The target was large ribosomal subunit protein uL24.

Target sequence: MAARVKREDTVQVVRGRDKGKRGTVQQVDRREGVALVEGVNIVKKHVRAGQQTARQAGIISMETPIALSKLMPVCPSCDRPVRVGIKALQDGTKSRVCKRCGEMLS

Starting nanobody, numbered sequentially along the chain: QVQLVETGGGLVQPGGSLRLSCTASGFTVNDYIMNWVRQAPGKGLEWLSRITDGGGYTKYADSVKGRFTISRDNAKNTLYLQMNSLQPDDTAVYFCARMTFNRKYAEFPQDSWGQGTQVTVSS

The two are predicted to dock like this:
Amino acid sequence: MAARVKREDTVQVVRGRDKGKRGTVQQVDRREGVALVEGVNIVKKHVRAGQQTARQAGIISMETPIALSKLMPVCPSCDRPVRVGIKALQDGTKSRVCKRCGEMLS
Amino acid sequence: QVQLVETGGGLVQPGGSLRLSCTASGFTVNDYIMNWVRQAPGKGLEWLSRITDGGGYTKYADSVKGRFTISRDNAKNTLYLQMNSLQPDDTAVYFCARMTFNRKYAEFPQDSWGQGTQVTVSS
């Protein structure tokens, strides 16, 4: 159906270790069911030494994609993570709406 | 077969500039989130920058923001890092890396990294 979480949305993490954090969606990968959210899901990854390269083993700390199921868009009017409904506009396009207050989401 | 090859490193004086290139084969750079990472001698890996697939957004670590610019050339399937105002503490081996998604995490498999190019900033 219509996308619940879109690029440029402010989202809140509603489940897991980053629960309660908010960030701006930088990219969504619908095939994998994940999104890259600024400031969210920062992990330390162990990287093995490269074979026949200069790269030595080490730890990298970086933002990583988080499951879409852990995110809800934040309604700017409610200032809350909300469920999203779909409203058909007169020109035949569809817009997301906040199911709590009814305002359109961009 | 996925392969990434960095070039453009070298010796440069403080305040100088370099442009690094990362040429990809076996995949299309524009279809992936691409990253630059560096490793200074005796230190860990430091993430520097990423560019999203499609080129819509870039992000930089605070240590390089305003000095480095990530870009790509789709016709050449090549990622770039323009480095300006280089200082001695920018001395490191620089790697490009492809971020691959799985269902829960981004991953950096061993074949998603280049071999690295040395940048040395010294008087």

All structures and binding effects were computed rather than measured, and the predictions may be mistaken.

## Candidate 1: T52S+N102V

With T52S+N102V in the binder, the complex was predicted to be less stable, so the starting design remained the running best. Binder T52, in CDR2, had rested against target Q27, while N102, in CDR3, had only grazed target E32. Losing the threonine methyl group may have loosened the fit, but no reliable structure was obtained to check this.

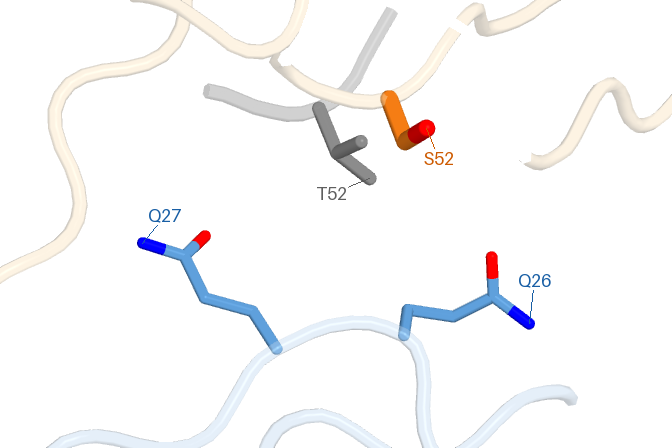
T52S near target Q26 and Q27, with the old side chain gray, the new one orange and target residues blue. Here and below, any dashes link polar atoms that lie close in one sampled model; the text follows the consensus of the predictions, so the two can differ.

## Candidate 2: I33Y+F101L

The I33Y+F101L variant was expected to bind less tightly than the running best. Binder I33, in CDR1, had lain against target Q27, and F101, in CDR3, against target D29 and P65. Either crowding by the tyrosine or loss of the phenylalanine ring could have been responsible, although the variant's placement was uncertain.

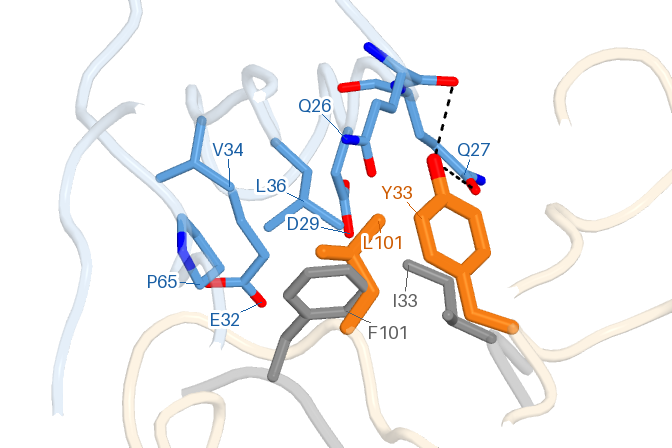
I33Y and F101L with target Q27, D29, P65 and their neighbours.

## Candidate 3: G56S+A106Y+Q110W

Adding G56S+A106Y+Q110W made little difference to predicted binding, and the running best was retained. Binder G56 had skimmed target R7. A106 had met target T64 and made a backbone hydrogen bond to target K45, and Q110 had bonded to the backbone of target A49. Without a dependable model, it was unclear how the larger side chains were accommodated.

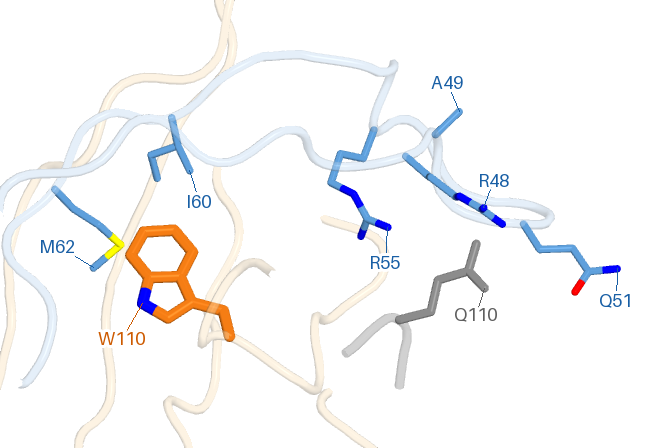
Q110W laid onto the earlier design's pose, near target A49, R55 and I60.

## Candidate 4: D53S+N102S

The D53S+N102S change seemed to help predicted binding, and this candidate became the running best. In CDR2, the hydrogen bond from D53 to target Q27 gave way to a backbone hydrogen bond from S53 to target R7. Binder position 102 stayed peripheral, brushing target P65 instead of E32. A small, neutral residue may have suited position 53 better than aspartate, which is costly to remove from water, but neither substitution was tested alone.

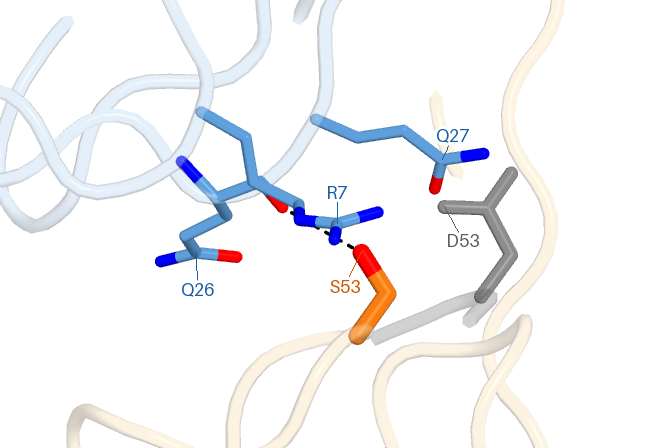
D53S beside target R7, Q26 and Q27.

## Candidate 5: Y57T+R103S

Once the binder acquired Y57T+R103S, the complex was computed to be less stable than that of the running best. Binder Y57 had leaned on target T24 and E38, and R103 on target E32. Shortening both side chains plausibly sacrificed contact surface, along with a positive charge near a glutamate, though the new arrangement could not be established.

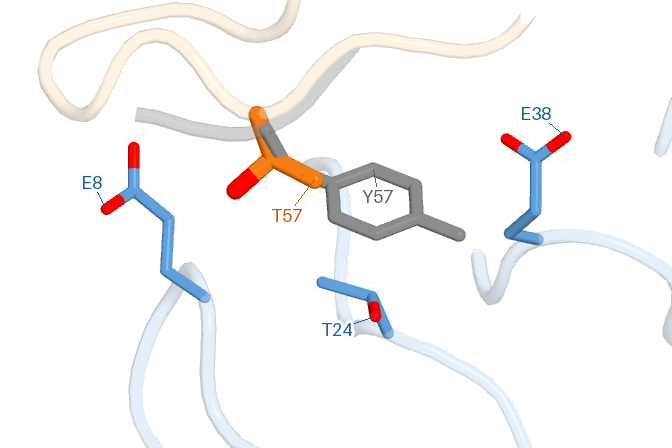
Y57T laid onto the earlier design's pose, with target E8, T24 and E38.

## Candidate 6: G55E+Y57T+F101Y

Taken as a whole, the G55E+Y57T+F101Y variant was predicted to bind far more tightly, and it became the running best. Whereas G55 had hardly reached target E8, E55 lay along target R7 and formed a salt bridge with it. T57 exchanged the tyrosine's packing for faint contact with target R7 and Q26. F101 had spanned target Q27, D29, V34, L36 and P65, of which Y101 kept only V34.

The binder also shifted, bringing W47 against target I60 and R50 against target L36, and moving the S53 backbone bond from target R7 to Q27. T52 left target Q26, and F108 left target I60. The new charge pair was an attractive explanation, but it could not be separated from the other changes.

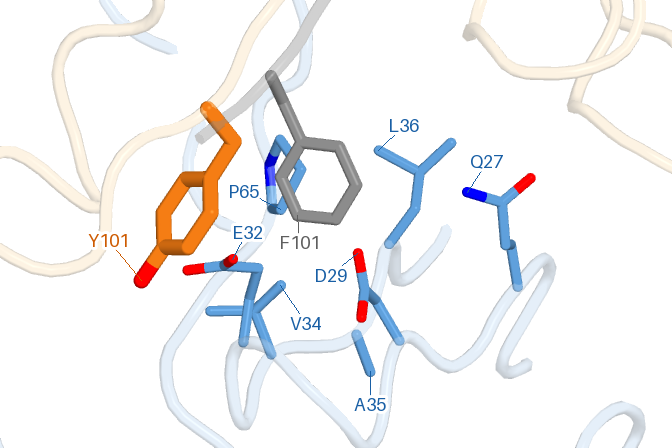
F101Y among target Q27, D29, V34, L36 and P65.

## Candidate 7: S53R+S102G+D111Y

Introducing S53R+S102G+D111Y was expected to weaken binding. R53 kept the backbone bond to target Q27 but lost serine's additional hydrogen bond, and its new salt bridge to target D29 placed it near the positive target R31. Y111 traded a salt bridge with target K45 for packing against K45 and M62, while G102 only skirted target E32. Repulsion and the lost polar interactions may have outweighed the gains in this shifted complex.

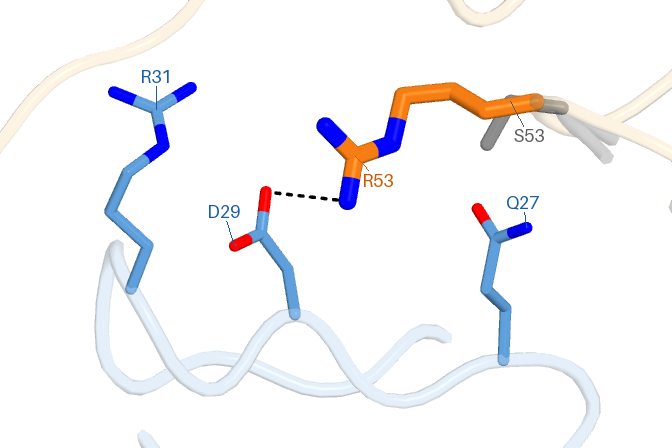
S53R with target Q27, D29 and R31.

## Candidate 8: I33L+D111K

The I33L+D111K change appeared to hurt modelled binding severely. L33 met target L36 instead of Q27. Reversing the charge at binder position 111 removed the salt bridge to target K45, which a lysine would tend to repel, and left only glancing contact with target T53. This probably contributed, although framework Q39 also lost its hydrogen bond to the backbone of target Q56.

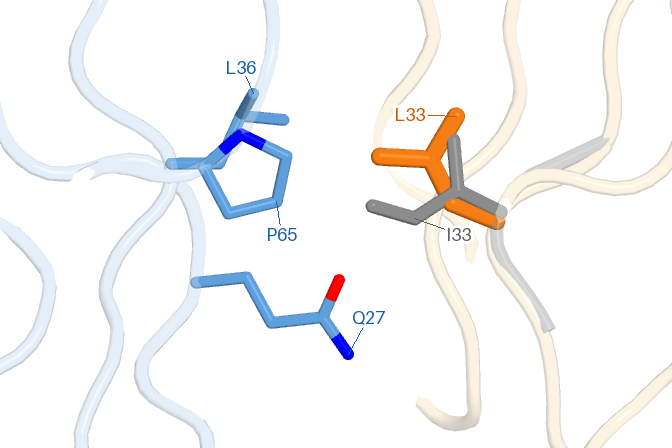
I33L near target Q27, L36 and P65.

## Candidate 9: S53D+R103M

With S53D+R103M in place, the complex was predicted to be much less stable. D53 still hydrogen-bonded to target Q27, but the backbone bond disappeared, as did the contact of binder I33 with that glutamine. M103 scarcely engaged target E32 and V34. Together with candidate 4, this suggested a preference for serine over aspartate at position 53, although both comparisons included a second substitution.

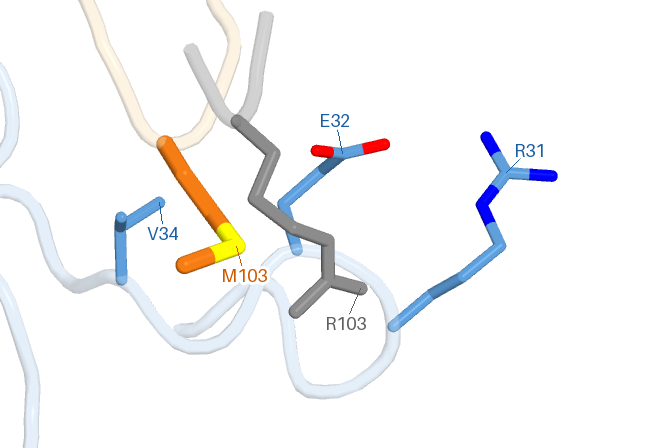
R103M beside target R31, E32 and V34.

## Candidate 10: R50I+Q110W

The R50I+Q110W variant was computed to bind far less tightly than the running best. R50, in CDR2, had rested on target L36 and paired with target E63, whereas Q110 had no persistent partner at this stage. The variant could not be placed with confidence. Because Q110W had been tolerated in candidate 3, albeit in another background, losing the arginine's salt bridge was the likelier cause.

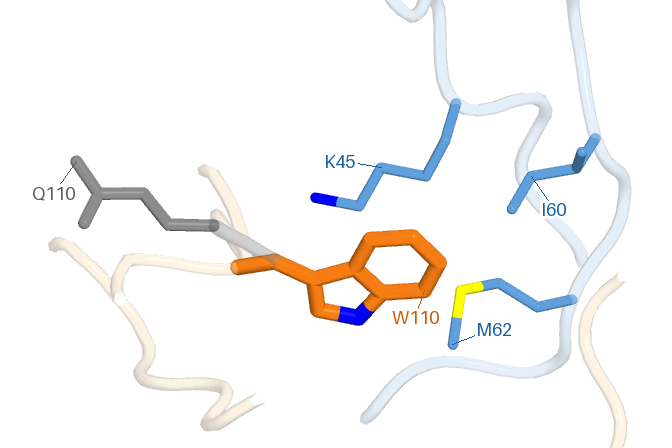
Q110W with target K45, I60 and M62.

## Candidate 11: R103F+D111E

Adding R103F+D111E made predicted binding much weaker. F103 settled against target V34, but E111 did not maintain the salt bridge to target K45, suggesting that side-chain length might matter as well as charge. The framework contacts also changed: Q39 lost its bond to target Q56, L45 left target I60, and W113 exchanged target R55 for A54. Either substitution could have caused this disturbance.

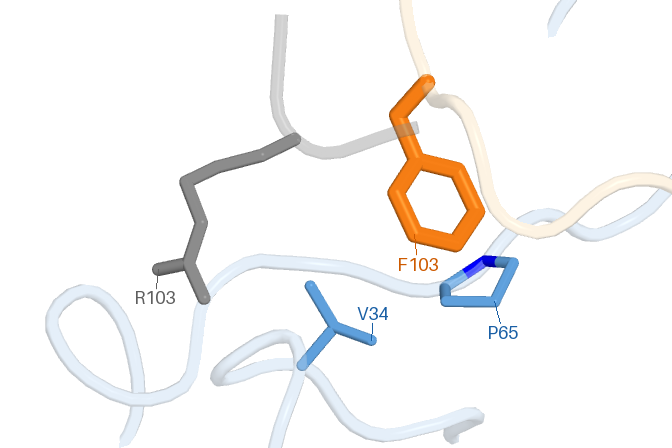
R103F near target V34 and P65, with the old binder laid onto the new pose.

## Candidate 12: T57Y+R103N

The T57Y+R103N change seemed to improve computed binding and was carried forward as the running best. The restored Y57 lay against target R7 and Q26 and hydrogen-bonded to target R7 and E8, its ring and hydroxyl apparently reaching where threonine could not. N103 had no lasting contact, but neighbouring K104 now met target V34. R50 gained a hydrogen bond to target Q26, and M99 moved from target M62 to P65. The contacts pointed to the tyrosine, without excluding an indirect contribution from N103.

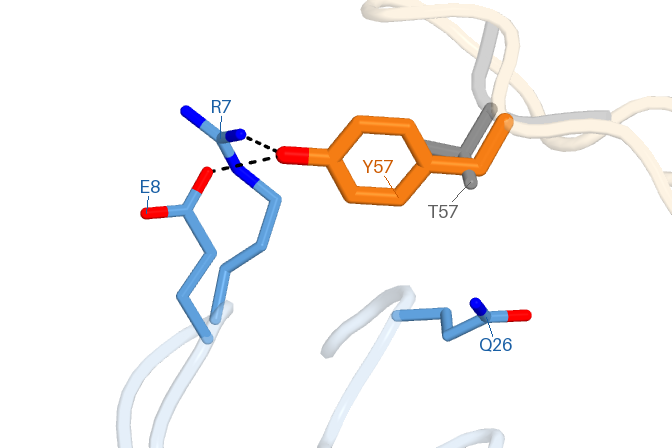
T57Y beside target R7, E8 and Q26.

## Candidate 13: S53W+Y101L+K104Y

When the binder acquired S53W+Y101L+K104Y, the modelled complex became far less stable. Y101 had by now covered target E32, V34 and P65, whereas L101 merely brushed target D29 and P65. Y104 reached target P65 but gave up the lysine's contact with target V34 and its bond to the backbone of target E32. W53 lay against target Q27 and D29, keeping only the backbone hydrogen bond to Q27. The added aromatic surface apparently did not compensate for these losses.

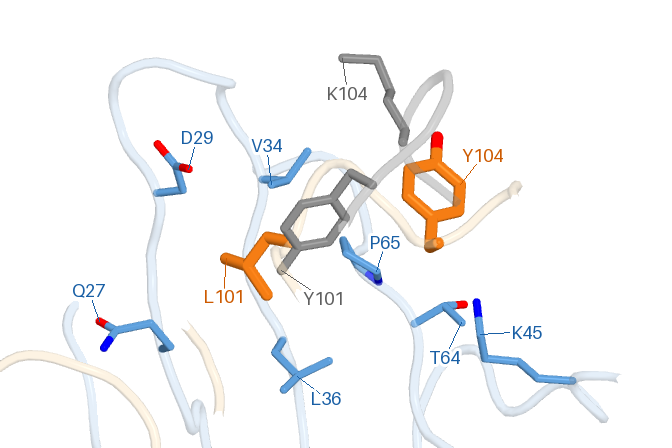
Y101L and K104Y near target D29, V34 and P65, with the old binder laid onto the new pose.

## Candidate 14: T52L+M99Y

The T52L+M99Y variant was expected to bind much less tightly than the running best. Binder T52 had sat against target Q27, and M99 against target P65. Larger residues may have crowded these sites, particularly a rigid ring replacing flexible methionine, but no trustworthy structure was available to support that inference.

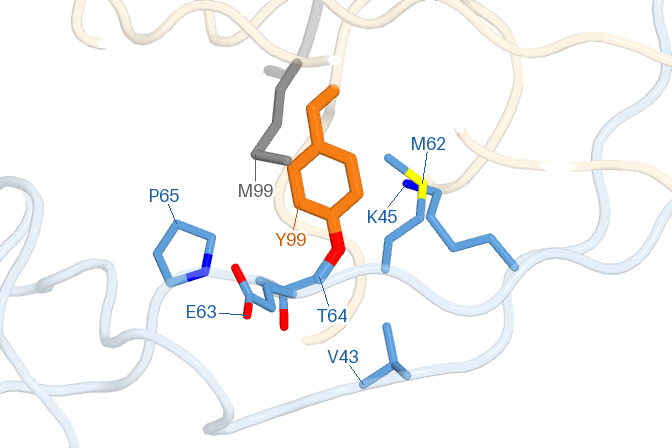
M99Y with target V43, K45 and M62 through P65.

## Candidate 15: Y101R+K104E

Introducing Y101R+K104E was predicted to weaken binding greatly. R101 replaced the tyrosine's broad packing with a salt bridge to target D29, close to the like charge of target R31. E104 lost the lysine's hold on target E32 and V34, perhaps repelled by that acidic loop. The binder shifted, drawing L45 away from target R55 and G58. As in candidate 7, pairing an arginine with target D29 did not offset the accompanying changes.

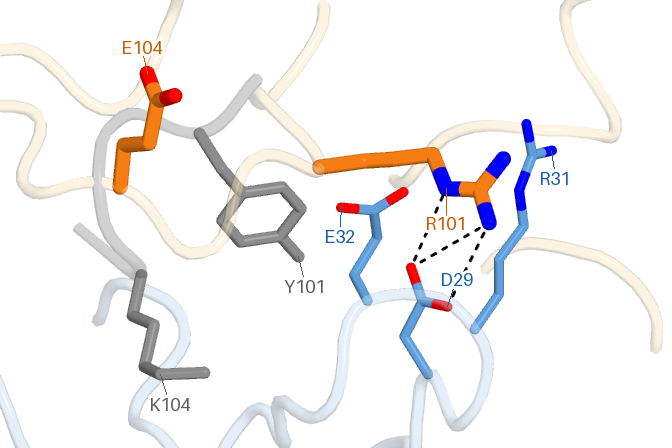
Y101R and K104E near target D29, R31 and E32, with the old binder laid onto the new pose.

## Candidate 16: R50W+Y57D

The R50W+Y57D change appeared to harm predicted binding considerably. W50 touched target Q26 and L36 but lost the hydrogen bond to Q26 and the salt bridge to target E63. D57 paired with target R7 at the expense of the tyrosine's packing and hydrogen bonds. In agreement with candidate 10, hydrophobic contact seemed a poor replacement for arginine at position 50.

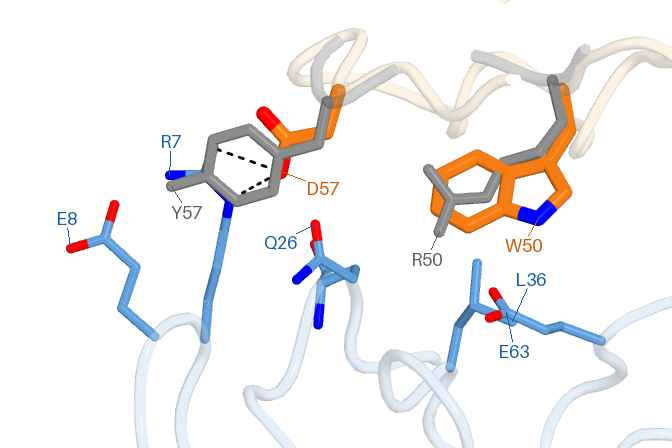
R50W and Y57D with target R7, E8, Q26, L36 and E63.

## The final design and the target's preferences

Candidate 12 was the best overall, differing from the start by D53S+G55E+F101Y+N102S+R103N. Its predicted binding was far better than that of the starting design, and its interface was modelled with moderate confidence.

Final sequence: QVQLVETGGGLVQPGGSLRLSCTASGFTVNDYIMNWVRQAPGKGLEWLSRITSGEGYTKYADSVKGRFTISRDNAKNTLYLQMNSLQPDDTAVYFCARMTYSNKYAEFPQDSWGQGTQVTVSS

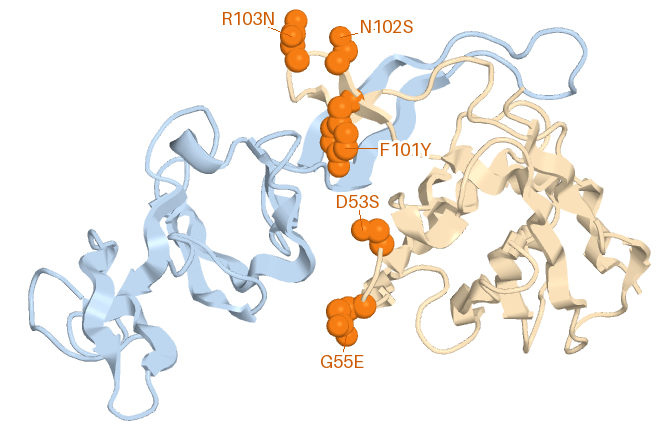
The final complex, with the target pale blue, the binder pale orange and side chains that differ from the start as orange spheres.

Because substitutions always came in groups, preferences at single positions remained inferences. In CDR2, the predictions favored arginine at 50 opposite target E63, small hydroxyl-bearing residues at 52 and 53 beside target Q27, glutamate at 55 against target R7, and tyrosine at 57 across target R7, E8 and Q26. Binder I33 and K59 supported this patch at target Q27 and E63, respectively.

In CDR3, they favored flexible methionine at 99 by target P65, an aromatic ring at 101 over target V34 and P65, lysine at 104 near target E32, and aspartate at 111, which had paired with target K45 in an earlier running best. The hydrophobic framework residues V37, L45, W47 and W113 together covered target V47, R55 and I60, but were never varied.

Predicted binding suffered in candidates that replaced binder R50 with a hydrophobic residue, enlarged positions 52, 53 or 99, removed the ring at 101, replaced K104 or D111, or brought an arginine near target R31. A new salt bridge accompanied improvement where it replaced a nearly idle glycine, but not where it displaced established packing or hydrogen bonds.